Q: The target is a bacterial biotin attachment protein, with this sequence: MAVIEVRLPQLGMGMVDGQVTQWLKSPGESVAAGEPLVAVDNGKATVEVESPATGRLRRIVVPTGATAPVGDVLAEIESA

The starting antibody Fv is: VH: QVQLQESGAEVMKPGASVKISCKATGYTFPEYWMEWVKQRPGHGLEWIGEILALAGIIYYNEKFKGKATFTADTSSNTAYMQLSSLTSEDSAVYYCARAPPMPDYWGQGTTLTVSS VL: DIELTQSPATLSVTPGDSVSLSCRASQSVSSLLHWYQQKSHESPRLLIKYASRLASGIPSRFSGSGSGTDFTLSINSVETEDFGMYFCQQSGSISLTFGGGTKLEIK

A model of the two together, with the target as the first chain:
Amino acid sequence: MAVIEVRLPQLGMGMVDGQVTQWLKSPGESVAAGEPLVAVDNGKATVEVESPATGRLRRIVVPTGATAPVGDVLAEIESA
Amino acid sequence: QVQLQESGAEVMKPGASVKISCKATGYTFPEYWMEWVKQRPGHGLEWIGEILALAGIIYYNEKFKGKATFTADTSSNTAYMQLSSLTSEDSAVYYCARAPPMPDYWGQGTTLTVSS
Amino acid sequence: DIELTQSPATLSVTPGDSVSLSCRASQSVSSLLHWYQQKSHESPRLLIKYASRLASGIPSRFSGSGSGTDFTLSINSVETEDFGMYFCQQSGSISLTFGGGTKLEIK
């Protein structure tokens, strides 16, 4: 079973970081590729980051309320 | 502050079983994987397996299936590892460590000596 | 299992030297490679996570690089407190593995 990184994408022009406002899944919970995983505030709007893979949310790296730079790991998915 | 406190050193006879505890403080214990790692001189660090108490998910290294059994008590924030049918090969320092994929906080280690 | 091969096995240096430690994976682990320090009679200590990110509280003289199968831990201007064992660890699969270690010792 492989582990897949979920990274904060650039969700807007000029975005350098984002604040996690809500995790929509808990560690151990199943997730489908393309399913909303976490809500991030990029300074202009709250946008959802989708899971890149089908599997299970293995670990939350950036908790609710914390800020991460674009490109940083937000979470890990264990793929099916 | 994250702290992991393991139970004290054990001296055991071959064939016995032992249960090592790892009490977690300073974080939301059930939400993080707990890793168990064996260290012997000359054998480096060996991953035994992990437990995620929130979801009741357990993974064992195949080498330790049937040897190690993990449990967790979320009311006391304590993880347990039981080692069965002890042999001299089980003599080692055993660590618990929080949080895959990388163990970031480690217990102090529990020394197990199995002597005939 | 993904095997991690560390080299050299022992590295003898004088404080103030800069050094690099190698870790090679038997198959790609992407950036899911982490580095630990272990001093005598102590538990391992996380230094670098995800190949290149400094762990909290770790001095900036430590750095990591690499991806895929080849990874490097660098220590710029080794200090006396840095002597000890260094291990890499991969999390690119559920079955975690550690490298055999590099001993950093005083020349």

A: The structures and binding effects that follow may be plausible, but all are computed rather than measured.

Q: With each chain numbered sequentially, H: and L: marking heavy and light, and target residues unprefixed, what does L:S30->D/L:S91->E/L:I94->L do?

A: It gives a poorer predicted binder. Originally, L:S30 grazes E5, L:S91 grazes V3, and L:I94 lies against M1, R58 and E78 while hydrogen bonding to M1, backbone to backbone. The mutant cannot be placed reliably, so its contacts are unknown. Repulsion between the added acids and E5 or E76 is only a possibility.

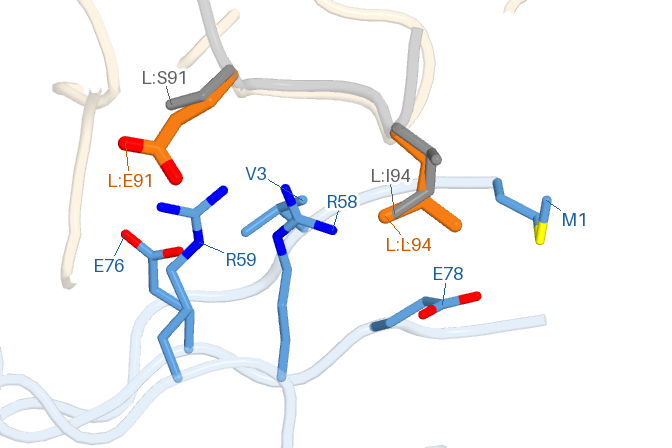
L:I94->L and L:S91->E, with old side chains gray, new ones orange, and target residues including M1, V3, R58 and E78 blue. Dashes in these pictures mark polar contacts in a single prediction; the text goes by what most predictions agree on, which may be fewer bonds.

Q: What about L:S93->N?

A: It scores above the start and becomes the parent sequence. This CDR-L3 serine brushes M1 and V3, and asparagine also reaches A2. The longer side chain may fit the target's N-terminus better, though such faint contacts explain little.

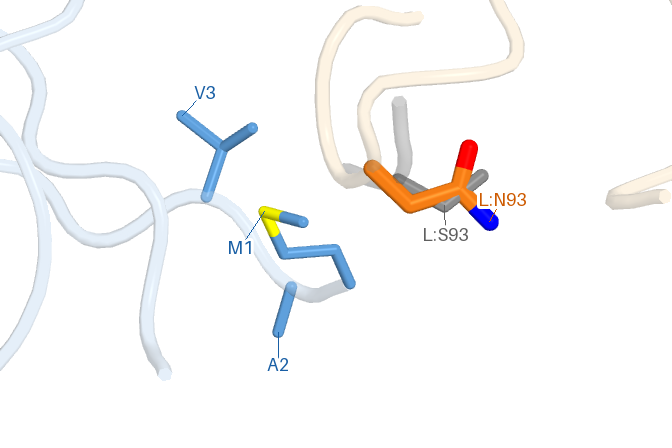
L:S93->N beside M1, A2 and V3.

Q: And H:M102->G/L:R53->K?

A: The modelled interface improves greatly, and both swaps carry forward. In CDR-L2, lysine keeps arginine's salt bridge to D72 and also rests against that residue. In CDR-H3, glycine gives up methionine's slight contact with R59, while neighbouring H:P101 trades a backbone hydrogen bond to R59 for packing. L:S30 loses a hydrogen bond to E5, and L:L32 its packing there. Glycine may let the loop settle, but neither swap is tested alone.

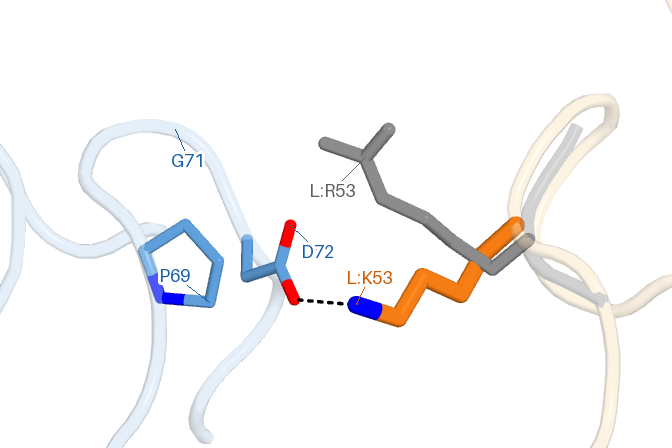
L:R53->K with P69, G71 and D72.

Q: How does H:W33->Y/H:E35->N/L:Y50->F fare?

A: It scores far below the parent sequence. Tyrosine at H:33 still lies against R58 but lacks tryptophan's hydrogen bond to its backbone. Asparagine at H:35 loses the salt bridge to R59. Phenylalanine at L:50 still covers V61 and V73 but has no hydroxyl for E76. Aromatic packing apparently cannot make up for these combined polar losses.

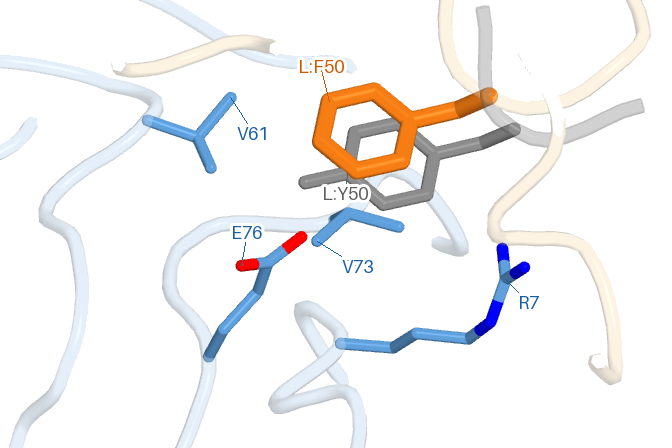
L:Y50->F among R7, V61, V73 and E76.

Q: What happens with H:A99->S?

A: Predicted binding is about the same, so alanine stays. Alanine hydrogen bonds to R59 through its backbone, and serine also bonds to R59, while H:P101 stops leaning on that arginine. The added hydroxyl seems to bring no net benefit.

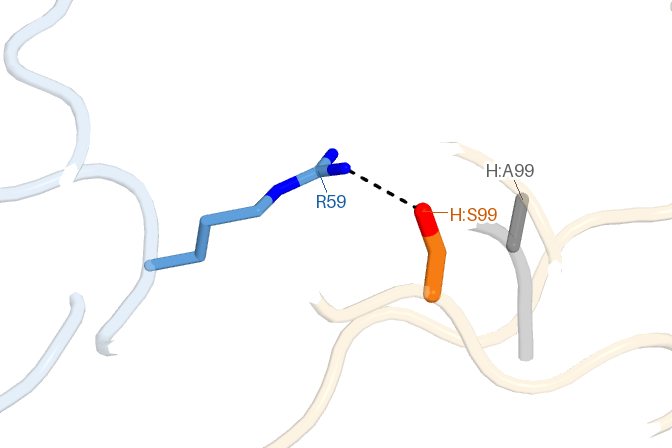
H:A99->S next to R59.

Q: And L:G92->I?

A: This mutant is a poorer predicted binder. The backbone hydrogen bond from L:92 to V3 survives, but L:I94 loses its backbone bond to M1 and its contact with E78. New packing, of L:L32 against E5 and L:I94 against R58, does not compensate. A branched side chain probably shifts CDR-L3 out of a shape that glycine allows.

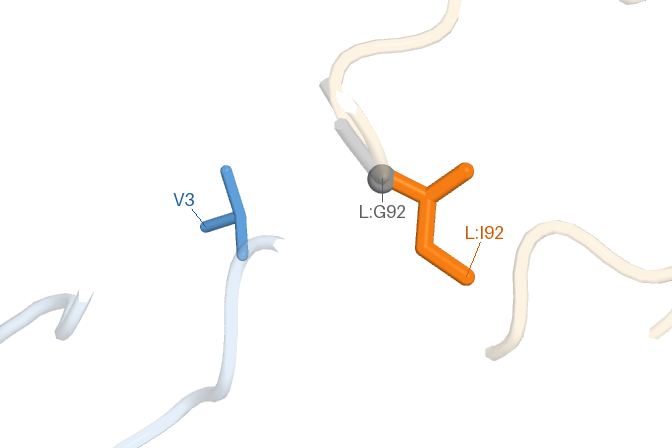
L:G92->I alongside V3.

Q: What does L:L32->D/L:G92->V do?

A: The modelled interface deteriorates sharply. The CDR-L1 leucine rests on hydrophobic V3, whereas aspartate sits against E5, bringing negative charges together. L:S31 also loses its hydrogen bonds to E5 and R7. Valine keeps the backbone bond to V3. Repulsion is a likely cause, though branching at L:92 may contribute too.

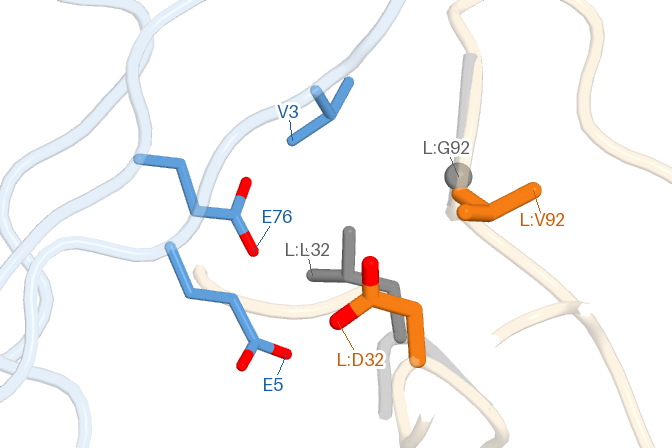
L:L32->D and L:G92->V near V3, E5 and E76.

Q: How about H:P101->V/L:S30->N/L:Y50->W?

A: It scores below the parent sequence. Proline at H:101 contacts R59 and E76, but valine retains only R59. Asparagine at L:30 loses serine's faint contact with E5. Tryptophan preserves tyrosine's contacts with V61 and V73 and a hydrogen bond to E76. Losing proline's rigidity could matter, although the swaps cannot be separated.

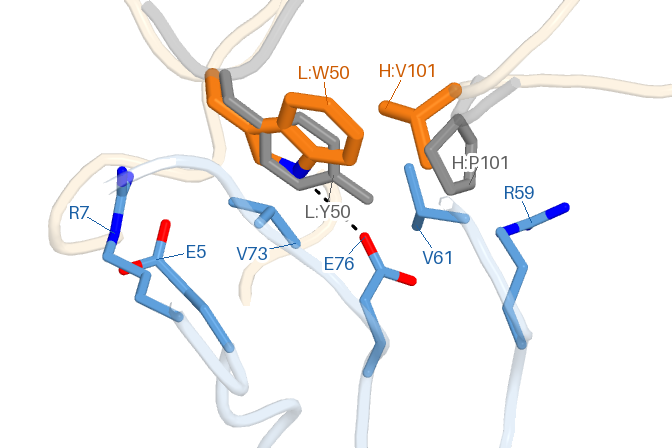
L:Y50->W and H:P101->V with R59, V61, V73 and E76.

Q: What comes of H:E50->D/H:L52->F/H:L54->E?

A: A much poorer predicted binder. In CDR-H2, aspartate keeps the salt bridge to R58, and phenylalanine sits on P27 as leucine does. Glutamate at H:54 loses light contacts with S26 and P27. Elsewhere, H:P101 comes off R59 and L:S30 gains a hydrogen bond to E5. These modest changes do not readily explain so large a drop.

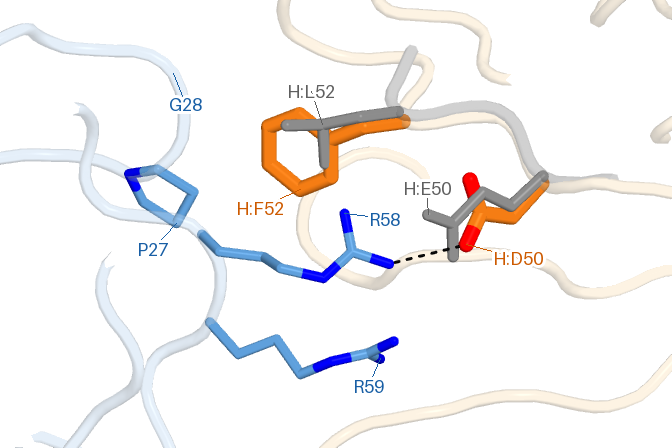
H:E50->D and H:L52->F with P27, G28, R58 and R59.

Q: And L:I94->V?

A: It scores about level, and the parent sequence stands. Valine keeps the backbone bond to M1 and the packing against M1 and E78, so isoleucine's extra carbon appears dispensable.

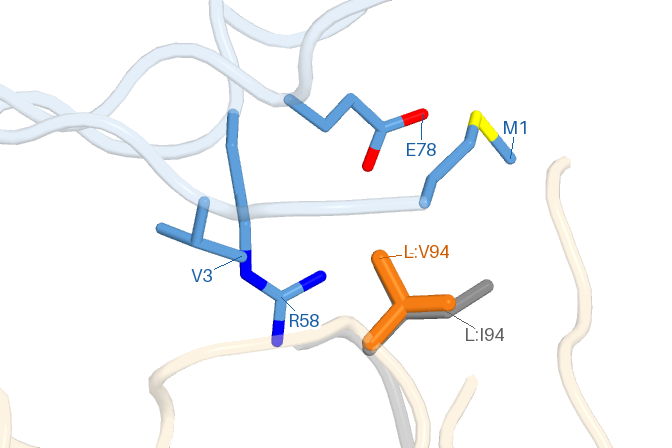
L:I94->V amid M1, V3, R58 and E78.

Q: What is the result of H:G102->H/L:S31->F/L:L96->F?

A: The modelled interface deteriorates greatly. Unlike glycine, histidine contacts R59 and I60 and bonds to the I60 backbone. Phenylalanine at L:96 skims R59 as well as R58. At L:31, however, serine's hydrogen bonds to E5 and R7 give way to glancing contacts. A nonpolar ring probably suits that charged pair badly, and bulk at H:102 may carry its own cost.

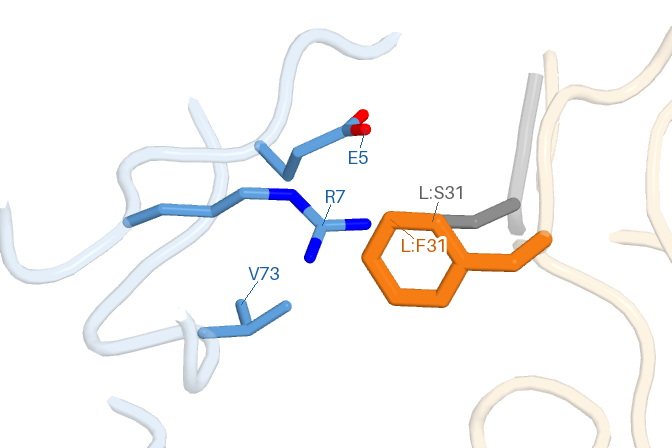
L:S31->F by E5, R7 and V73.

Q: How does L:A55->E/L:I94->V compare?

A: Predicted binding hardly moves, and neither swap is kept. Neither alanine nor glutamate at L:55 holds a contact with the target, which may be why the charge is tolerated. Valine again reproduces isoleucine's contacts, and L:L32 picks up E5.

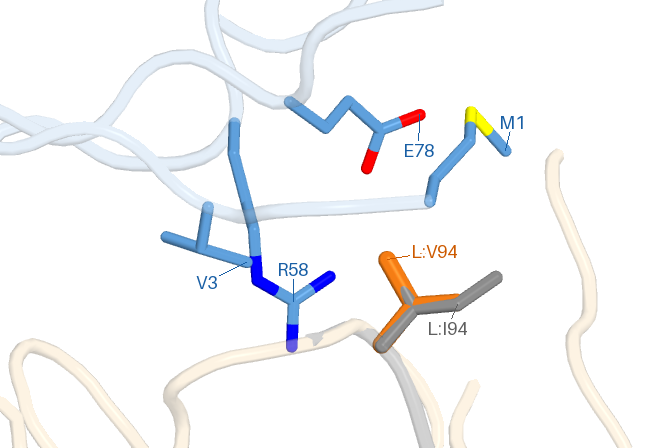
L:I94->V with M1, V3, R58 and E78.

Q: And H:Y59->M/H:A99->V/L:I94->A?

A: This one scores far below the parent sequence. Methionine loses tyrosine's hydrogen bond and packing with E78, and valine at H:99 loses the backbone bond to R59. Alanine at L:94 no longer bonds to M1 and only grazes its surroundings. Loosening the hold on E78 from both chains may be costly, but no swap is isolated.

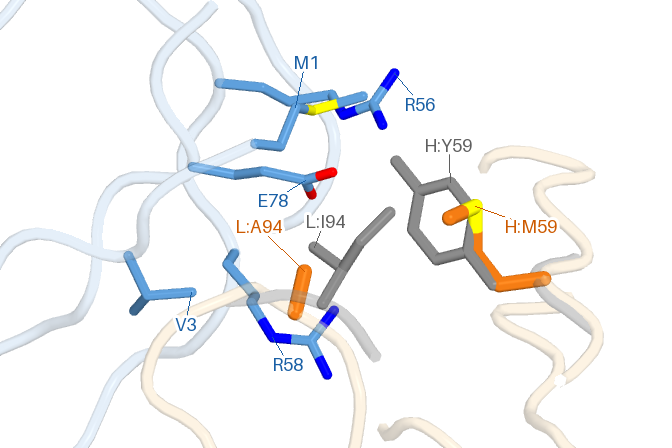
L:I94->A and H:Y59->M around M1, R56, R58 and E78.

Q: What about H:L54->V/H:G102->R/L:S91->N?

A: It is a poorer predicted binder. Asparagine at L:91 turns a faint contact with E76 into a hydrogen bond, and L:S31 and L:L32 gain contacts with E5. However, valine at H:54 brushes P27 without reaching S26, arginine finds no lasting partner, and H:P101 leaves R59. A large positive side chain near R59 might disturb CDR-H3.

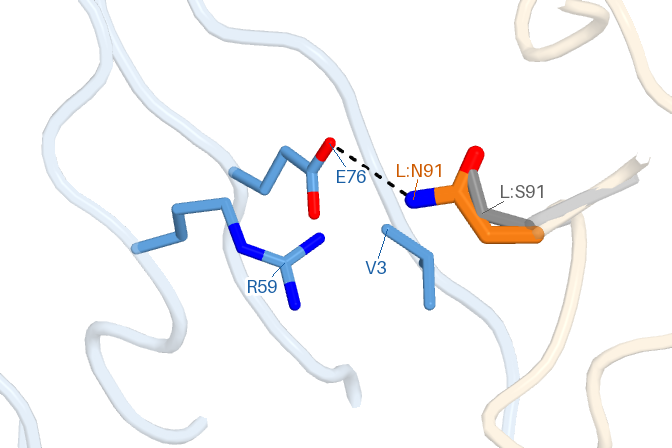
L:S91->N near V3, R59 and E76.

Q: What does L:L32->R/L:K53->R give?

A: The modelled interface deteriorates markedly. Arginine at L:32 exchanges leucine's contact with V3 for a salt bridge to E5, while the backbone bonds from L:G92 to V3 and L:I94 to M1 disappear. Arginine at L:53 engages D72 as lysine does, though this reversion may still matter. The new salt bridge seems a poor trade for the grip on the N-terminus.

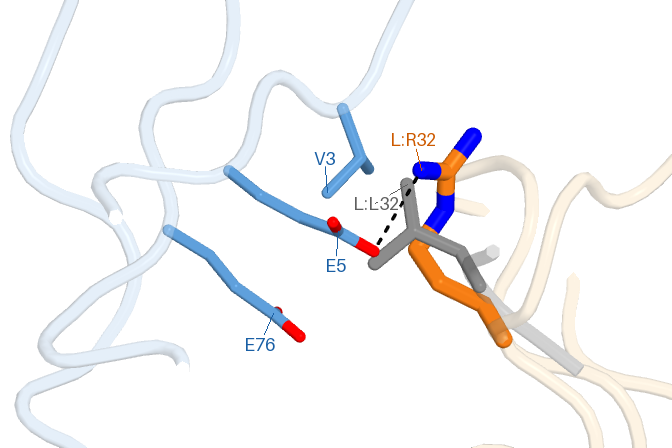
L:L32->R with V3, E5 and E76.

Q: How does L:S30->T/L:N93->K/L:L96->Q fare?

A: It is a better predicted binder, and all three swaps join the parent sequence. Threonine brushes E5 as serine does, lysine skims M1 and V3 but no longer A2, and glutamine lightly meets R59 as well as R58. L:I94 gains packing against R58. A polar amide may suit those arginines better than leucine, but these small changes leave the cause uncertain.

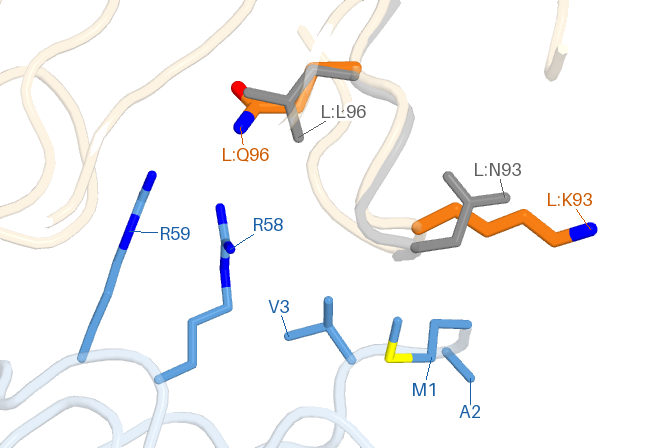
L:N93->K and L:L96->Q with M1, A2, V3, R58 and R59.

Q: And H:E31->W/L:K93->W?

A: It scores about the same as the parent sequence and is not adopted. Where glutamate only grazes P27, tryptophan at H:31 lies against S26, P27 and I60. At L:93, tryptophan replaces lysine's light contacts with packing against M1 and A2. H:L54, L:L32 and L:I94 gain contacts too, so more contact need not mean stronger predicted binding.

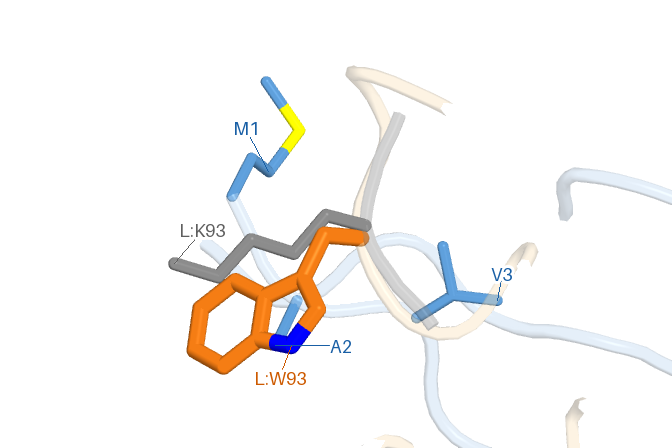
L:K93->W beside M1, A2 and V3.

Q: What happens with H:E35->Y/H:P100->Q/H:P101->L?

A: The mutant scores below the parent sequence. Tyrosine replaces the salt bridge to R59 with a hydrogen bond, and glutamine loses proline's backbone bond to R59. Leucine keeps R59 and V61 but loses E76. R59 plausibly prefers a charged partner beside a stiff loop, though these effects are not separated.

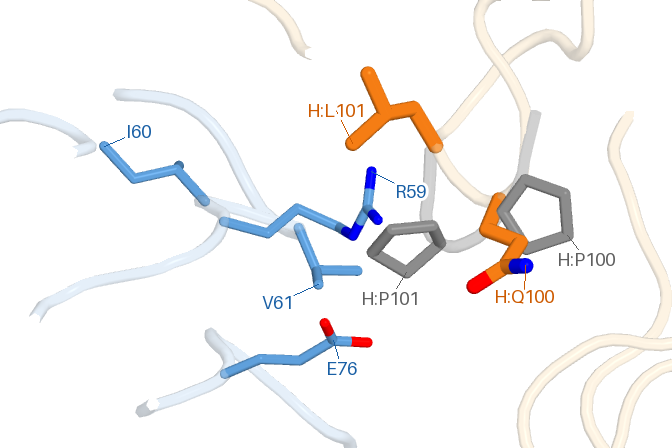
H:P101->L and H:P100->Q with R59, I60, V61 and E76.

Q: Which design is best overall?

A: The one carrying H:M102->G/L:S30->T/L:R53->K/L:S93->K/L:L96->Q. It is a far better predicted binder than the start, with a confidently modelled interface.

Its sequence is: VH: QVQLQESGAEVMKPGASVKISCKATGYTFPEYWMEWVKQRPGHGLEWIGEILALAGIIYYNEKFKGKATFTADTSSNTAYMQLSSLTSEDSAVYYCARAPPGPDYWGQGTTLTVSS VL: DIELTQSPATLSVTPGDSVSLSCRASQSVTSLLHWYQQKSHESPRLLIKYASKLASGIPSRFSGSGSGTDFTLSINSVETEDFGMYFCQQSGKISQTFGGGTKLEIK

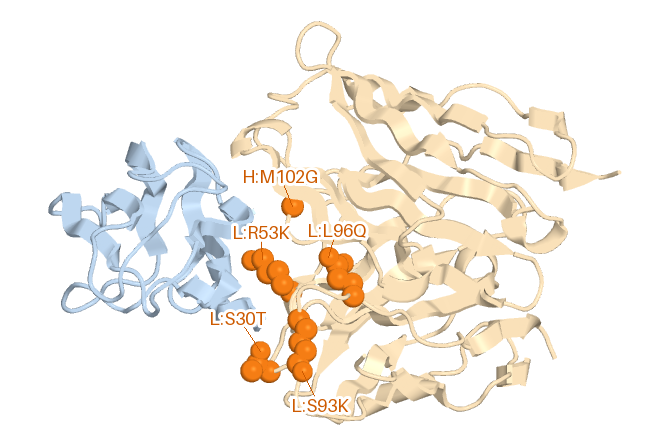
The whole final complex, with the target pale blue, the binder pale orange, and side chains that differ from the start as orange spheres.

Q: What does this target want from a binder?

A: Around R58 and R59, the predictions favor glutamates at H:35 and H:50 for salt bridges, H:W33 for packing and a bond to the R58 backbone, and prolines at H:100 and H:101 followed by glycine. Nearby, H:Y59 bonds to E78, while hydrophobic H:L52 and H:I57 cover P27 and R56.

In the light chain, they favor a small hydrogen-bonding residue at L:31 for E5 and R7, leucine at L:32 for V3, tyrosine at L:50 for V61, V73 and E76, and lysine at L:53 for D72. Glycine at L:92 and isoleucine or valine at L:94 support backbone pairing with the target's N-terminus, while L:93 accepts varied side chains.

They disfavor branching at L:92. With less certainty, because those swaps come in groups, they also disfavor either charge at L:32, bulk at H:102 or L:31, and removing the polar partners of R58, R59, E76 and E78. Preserving this network appears to count for more than adding contacts.